# Side-chain replacements in a nanobody against a Stappia phosphopantetheine-binding protein

The target is a phosphopantetheine-binding protein from Stappia, or possibly one domain of it: MVLTAEGMDAATIERLLDLVAKEGMVEREKLAVDATFEDLGIQSADMVVILMAVEEEFGVYIPVDGDLADARTLGDFLQVLAARMKEGAE

The starting binder is a nanobody (VHH): QVQLQESGGGLVQPGGSLRLSCTASESISSLLIMGWYRQISGKERELVARIALADDKTDYSDSVKGRFTITRDNTKNTVYLQMNSLKRGDTAVYYCNAIFRDGGRPQKIWGQGTQVTVSS

A model of the two together, with the target as the first chain:
């Protein structure tokens, strides 16, 4: 299943997934759109690490207690990130 | 201002052991994660081990799993890295890292680094 998000091209999505796998200590092949953070073993502290890396790589800050509070899956996360990147893109 | 102090590096033979320690200043009140990274000469800094302070979840890189153990002392803002069965490939500068909240936004800090050399 190919992950997509409005406002991000496929190359950017692949860079993001590599970052999530690296910083979240998760096998790359487990990253599917419907994978929950619980199933991936990503706890709140792990999410902080991932979001700091996202900010460093893409220049987009996403607070854990904001738009992500209700996100349960990788797909939810990608949609939040895409929205924030779209807002900053002009 | 938050600071990290590492100690315990040095020269050791292959198969030997070292224990690194890292203490955060008392000004870190909302500490989230502490851990160890290393930089092998000519390479990017890489994660070795980390521990989340809320629930003691540990993560290790595959290259050290089973040989290194990260632990913490809750009373001293200190983490330890016990490094057993050291190999020449473990030679690197080891950096303590901490992630904490200061007024809501997470921040990370690094120690100055301590050299570990594995050589016969």
């Amino acid at each position: 299943m190919v992950l997509t998000a409005e406002g991000m091209d496929a190359a950017t999505i692949e860079r993001l997934l590599d970052l999530v796998a690296k910083e979240g200590m998760v096998e790359r092949e487990k990253l599917a759109v419907d994978a929950t953070f619980e199933d991936l073993g990503i706890q709140s502290a792990d999410m902080v690490v991932i979001l700091m890396a996202v900010e460093e790589e893409f220049g987009v800050y996403i607070p854990v207690d904001g738009d992500l509070a209700d996100a349960r899956t990788l797909g939810d996360f990608l949609q939040v990130l895409a929205a924030r990147m779209k807002e900053g893109a002009e | 201002q938050v600071q990290l102090q590492e100690s315990g590096g040095g020269l050791v033979q292959p198969g030997g052991s070292l224990r690194l320690s890292c203490t955060a200043s008392e000004s870190i009140s909302s500490l989230l994660i502490m851990g160890w990274y290393r930089q092998i000469s000519g390479k990017e800094r890489e994660l070795v081990a980390r521990i989340a302070l809320a629930d003691d979840k540990t993560d290790y890189s595959d290259s050290v799993k089973g040989r290194f153990t990260i632990t913490r002392d809750n009373t001293k803002n200190t983490v330890y890295l016990q490094m057993n069965s050291l190999k020449r490939g473990d030679t690197a500068v080891y950096y303590c890292n901490a992630i904490f909240r200061d007024g809501g936004r997470p921040q990370k800090i690094w120690g100055q680094g301590t050299q570990v050399t594995v050589s016969s």

The site comprises the target's helical residues Glu23, Gly24, Ala45, Asp46, Val48, Val49, Met52, Glu55 and Glu56, with loop residues Met25, Gly41, Gln43 and Tyr61. Numbering is sequential along each chain and follows no antibody scheme. All structures and binding outcomes are computed rather than measured. Each mutant is compared with the parent sequence, the best design up to that point.

## G103S

G103S seems to leave predicted affinity intact. Neither glycine nor serine at this CDR3 position keeps a steady contact with the target, which probably explains the tolerance. The parent sequence retains Gly103.

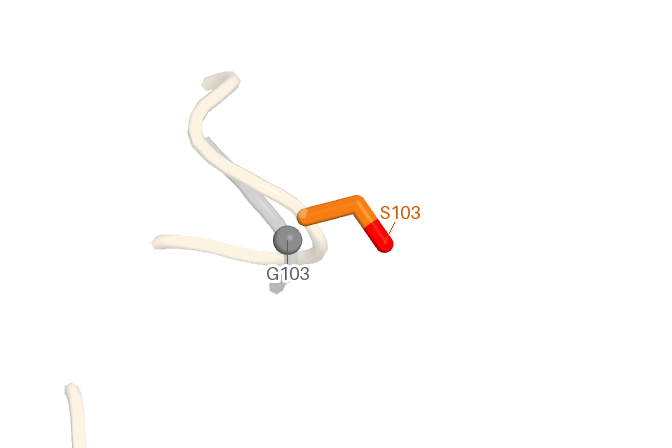
G103S, with the old side chain gray and the new one orange; target residues, blue in close-ups, are here too distant to be drawn. Each close-up shows one of several predicted models, with close polar atoms joined by dashes; the description keeps to bonds found in a majority of the models.

## R50L

Assuming the binder acquires R50L, the complex is predicted to be far less stable. Arg50 in CDR2 forms a salt bridge with target Asp46 and a hydrogen bond to the backbone of target Glu23. Leucine can supply neither, and the mutant cannot be placed reliably on the target.

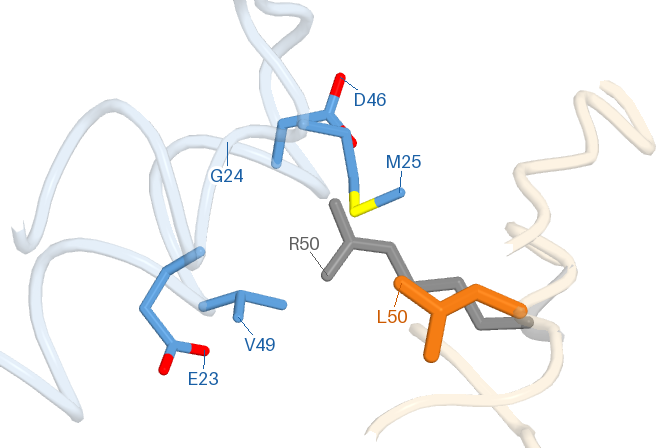
R50L laid onto the parent pose, with target Glu23, Met25 and Asp46.

## R50V/Q107I

The expected effect of R50V/Q107I on affinity is strongly detrimental. Valine lacks the charge and reach of binder Arg50, while Gln107 in CDR3 only grazes target Met52 in the parent. No dependable pose emerges. Losing arginine is the likelier cause, although Q107I is not tested alone.

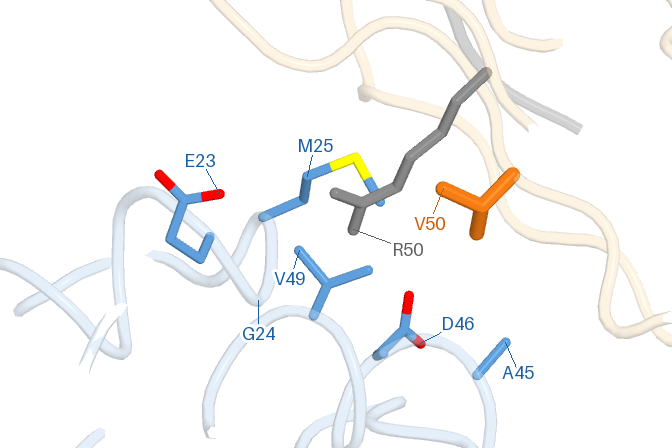
R50V, with target Glu23, Met25, Ala45 and Asp46.

## L32D/D55E

If L32D/D55E is made, predicted binding stays about level. In CDR1, Asp32 gives up the leucine's marginal contact with target Val48. In CDR2, the longer Glu55 brushes target Ser44 and Ala45 as well as Gln43, and elsewhere binder Pro106 gains packing against target Tyr61. These changes may be minor or may cancel, and neither replacement is kept.

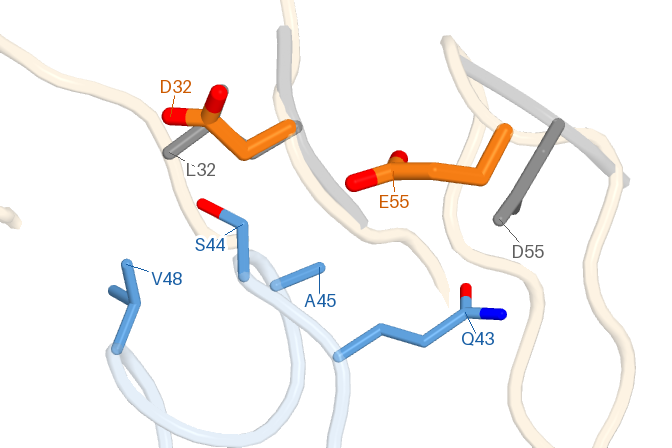
L32D/D55E, with target Gln43, Ser44, Ala45 and Val48.

## R50N

R50N appears to diminish predicted affinity greatly, and leaves the binding mode uncertain. Asparagine can donate hydrogen bonds, but it is short and neutral. Polarity alone thus seems no substitute for an arginine that spans target Glu23 and Asp46.

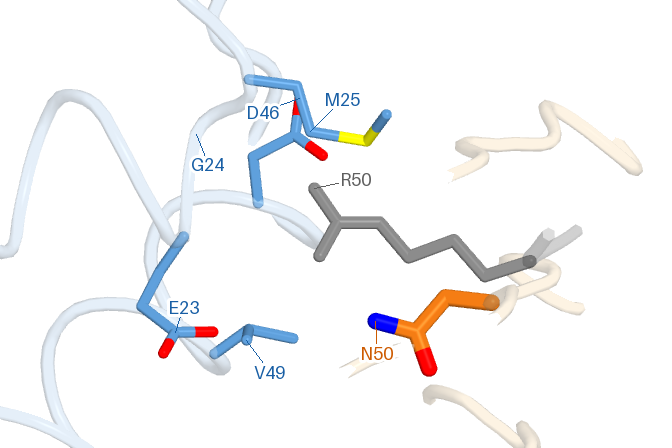
R50N, with target Glu23, Met25 and Asp46.

## I33M/D59E

With I33M/D59E, the complex is expected to be less stable. In the parent, binder Ile33 rests on target Ala45, and binder Asp59 lies against target Met25, near the like charge of target Asp46. Both replacements lengthen the side chain, and glutamate keeps the negative charge. Without a trustworthy pose or separate mutants for both, the cause remains open.

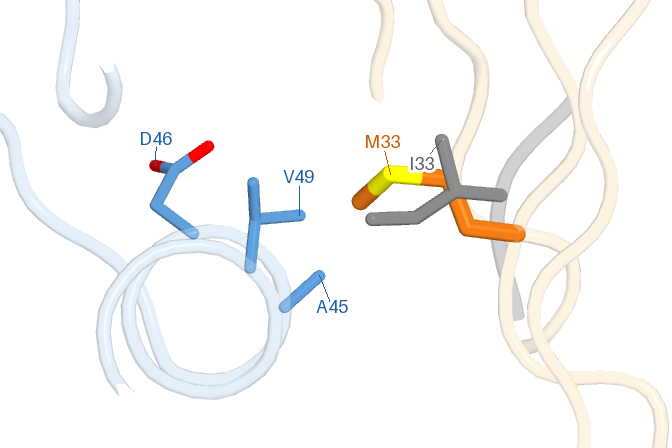
I33M, with target Ala45, Asp46 and Val49.

## R105F

The computed effect of R105F on affinity is detrimental. Arg105 in CDR3 forms a salt bridge with target Glu55 and lies against target Tyr61. Phenylalanine could in principle pack with the tyrosine but cannot complement the acid. The lost charge is a plausible cause, though the mutant's pose is unresolved.

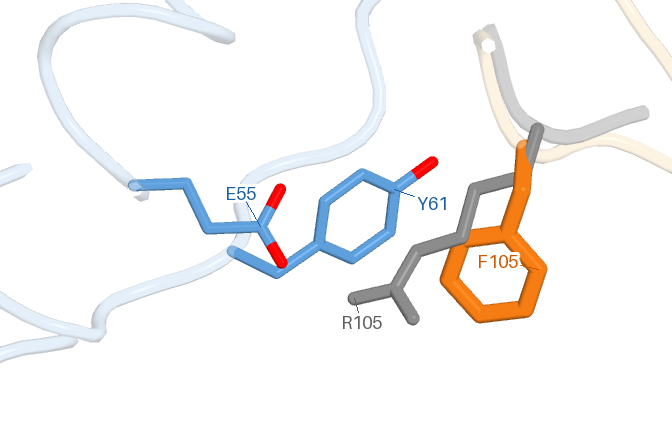
R105F, with target Glu55 and Tyr61.

## I33L/D59W

When I33L/D59W is introduced, predicted binding goes down. Binder Leu33 still meets target Ala45, and binder Trp59 still meets target Met25 while removing the like charge near Asp46. The contacts do not explain the loss, and the parent sequence remains the starting design.

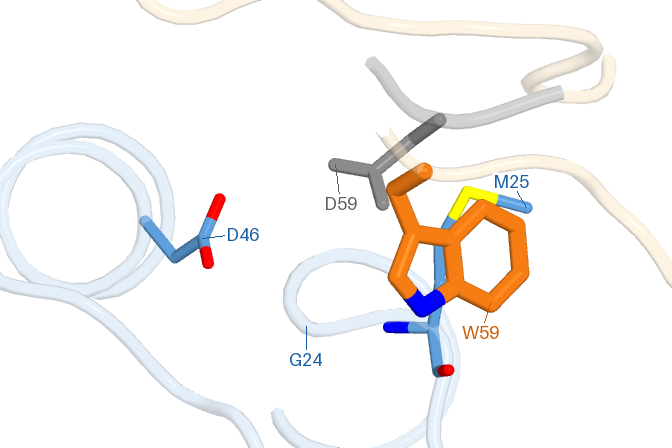
D59W, with target Gly24, Met25 and Asp46.

## L32I

L32I seems to enhance predicted affinity. Binder Leu32 only skims target Val48, whereas Ile32 packs against target Ala45. Moving the branch closer to the backbone apparently gives a better fit to this small hydrophobic residue. The mutant becomes the parent sequence.

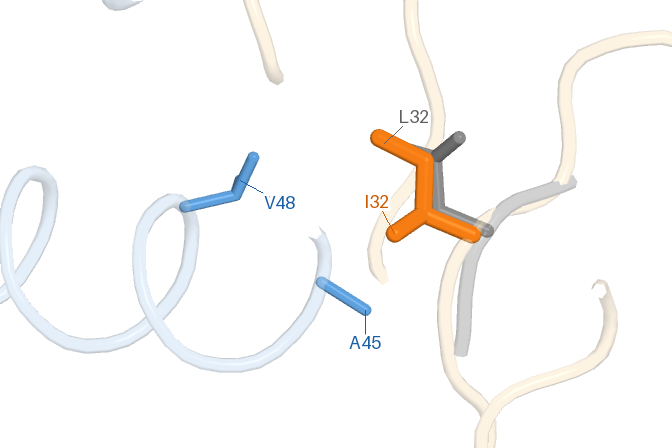
L32I, with target Ala45 and Val48.

## D55N/R101Y

Assuming the binder acquires D55N/R101Y, the modelled complex is more stable. Binder Asn55 hydrogen-bonds to target Gln43, which aspartate hardly contacts, perhaps because an amide can donate as well as accept. Binder Tyr101, like the arginine before it, only brushes target Val48, and binder Pro106 gains contact with target Tyr61. Neither replacement can be credited alone, and both join the parent sequence.

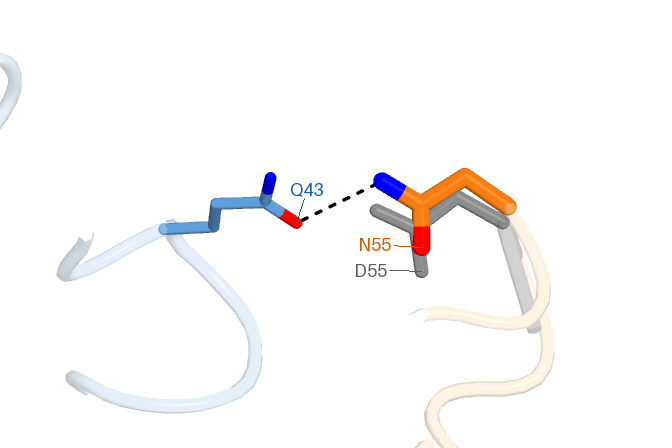
D55N, with target Gln43.

## I33M/P106G

The predicted effect of I33M/P106G on affinity is severely detrimental. Binder Pro106 nestles against target Val48, Met52 and Tyr61, whereas glycine keeps only faint contact with Val48 and Met52 and probably loosens CDR3. Binder residue 33 shifts from target Ala45 to Val49. A new backbone hydrogen bond from binder Gly104 to target Tyr61 evidently fails to compensate.

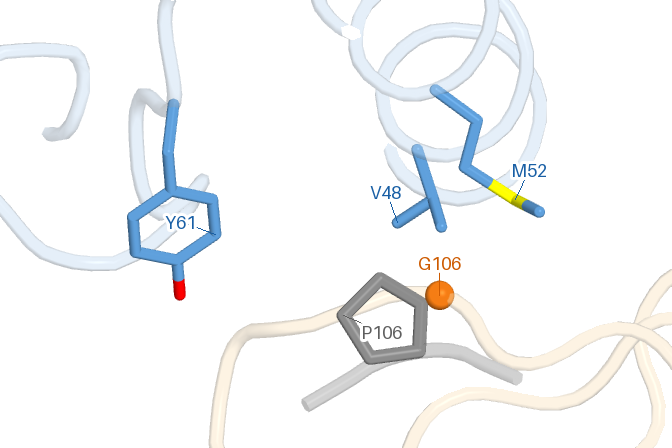
P106G, with target Val48, Met52 and Tyr61.

## R50Q/R105E

If R50Q/R105E is made, computed binding falls sharply and no reliable pose is found. The replacements remove the arginines that pair with target Asp46 and Glu55. Binder Gln50 is neutral, and binder Glu105 would presumably be repelled by the acid it faces.

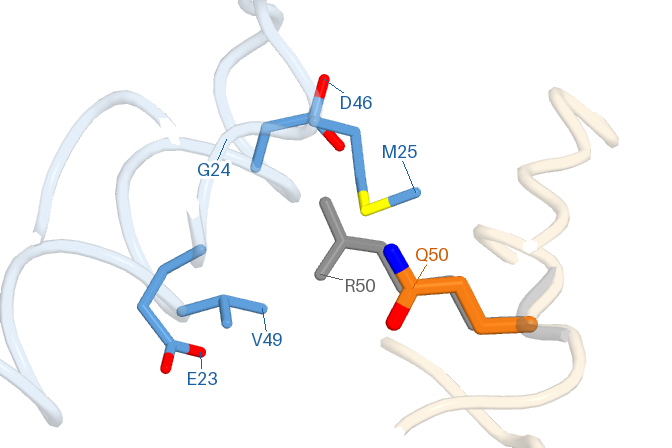
R50Q laid onto the parent pose, with target Glu23, Met25 and Asp46.

## K57R

K57R appears to leave modelled affinity much as it is. Arginine at this CDR2 position preserves the lysine's salt bridge with target Asp46 and its packing against target Gln43. An added hydrogen bond to Gln43 brings no evident benefit, so the parent sequence keeps Lys57.

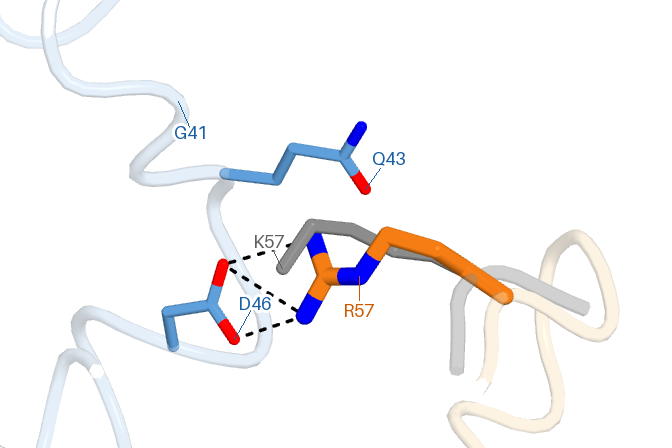
K57R, with target Gly41, Gln43 and Asp46.

## D59Y

Once the binder carries D59Y, the complex is predicted to be less stable. Tyr59 keeps contact with target Met25 and both packs against and hydrogen-bonds to target Asp46, while binder Arg50 gains contact with target Val49. However, binder Lys57 trades its salt bridge with Asp46 for a hydrogen bond to the backbone of target Gly41. That exchange may outweigh the relief of charge repulsion.

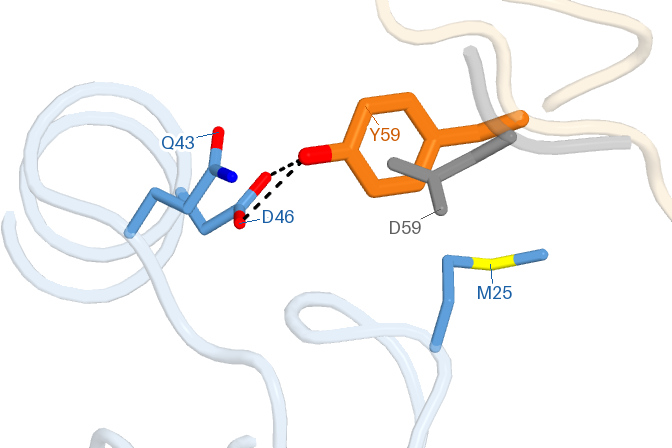
D59Y, with target Met25, Gln43 and Asp46.

## N55T

No appreciable effect on affinity is expected from N55T. Threonine maintains the hydrogen bond to target Gln43, suggesting that either small, neutral, polar side chain serves. Asn55 stays in the parent sequence.

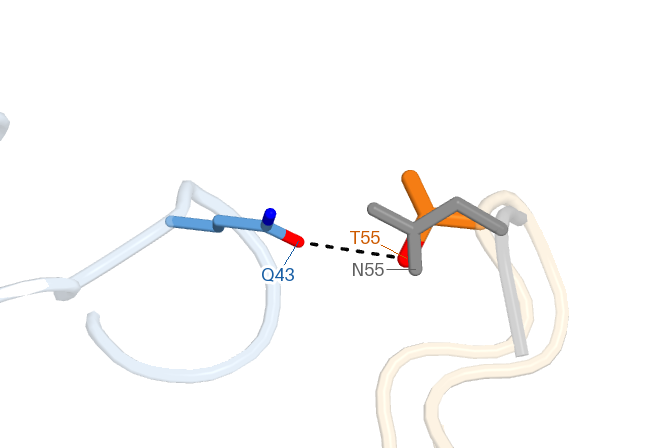
N55T, with target Gln43.

## L31M

When L31M is made, predicted binding goes up. Neither leucine nor methionine at this CDR1 position holds a lasting contact with the target, so the contacts leave the gain unexplained. Met31 is carried into the parent sequence.

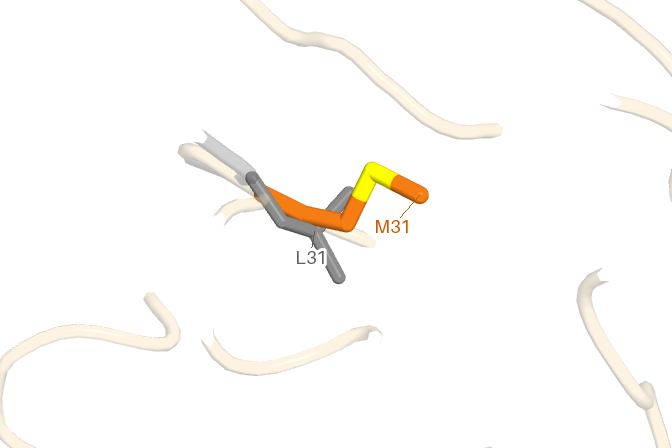
L31M, with no target residue near enough to be drawn.

## I33M

I33M alone seems to leave computed affinity intact. Methionine rests on target Ala45 as isoleucine does, and it is not adopted. This tolerance points toward D59E and P106G as the main liabilities in the earlier pairs, although those mutants have different parent sequences.

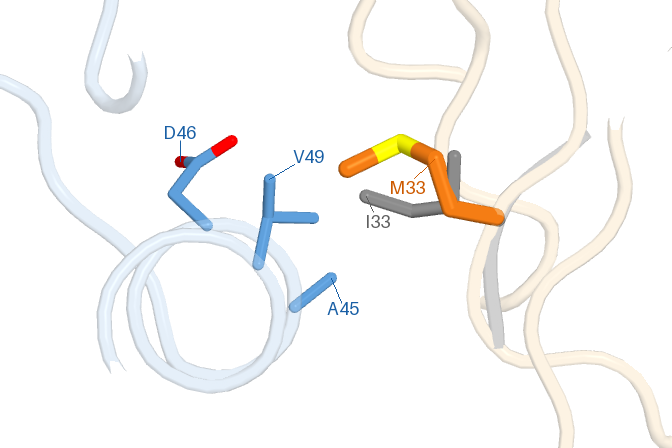
I33M, with target Ala45, Asp46 and Val49.

## The resulting design and the target's preferences

The best design is L31M/L32I/D55N/R101Y. It is predicted to bind far better than the starting nanobody, with moderate confidence in the modelled interface.

Its sequence is: QVQLQESGGGLVQPGGSLRLSCTASESISSMIIMGWYRQISGKERELVARIALANDKTDYSDSVKGRFTITRDNTKNTVYLQMNSLKRGDTAVYYCNAIFYDGGRPQKIWGQGTQVTVSS

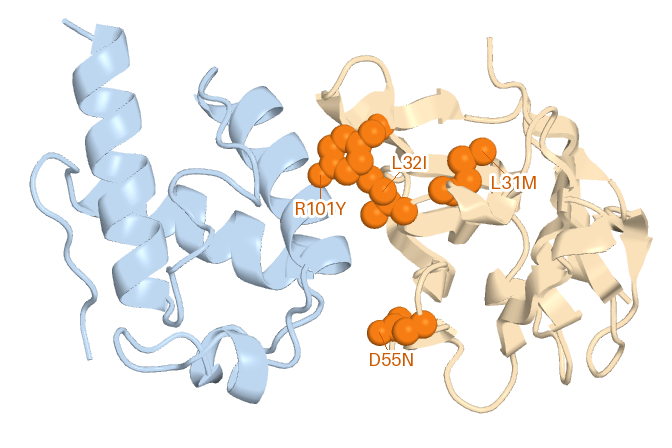
The final complex, with the target pale blue, the binder pale orange and the side chains that differ from the start as orange spheres.

The predictions favor long, positively charged side chains opposite the target's acids. Binder Arg50 and Lys57 engage target Asp46, while binder Arg105 and Lys108 pair with target Glu55 and Glu56, respectively. Every mutant lacking Arg50 fares far worse, whereas position 57 accepts lysine or arginine.

They also favor close hydrophobic packing, with binder Ile32 and either isoleucine or methionine at 33 against target Ala45, and binder Pro106 against target Val48, Met52 and Tyr61. Binder Leu47 and Ile99 cover target Met25 and Met52 but, like Lys108, are never varied. A small, neutral hydrogen-bonding residue at binder position 55 suits target Gln43, and binder Met31 helps without a steady contact.

The changes to avoid, on these predictions, are removing the binder's positive charge at 50 or 105 and, probably, replacing Pro106 with glycine or enlarging Asp59. Although that aspartate lies near a target acid, every mutant with a larger residue there is predicted to bind less well.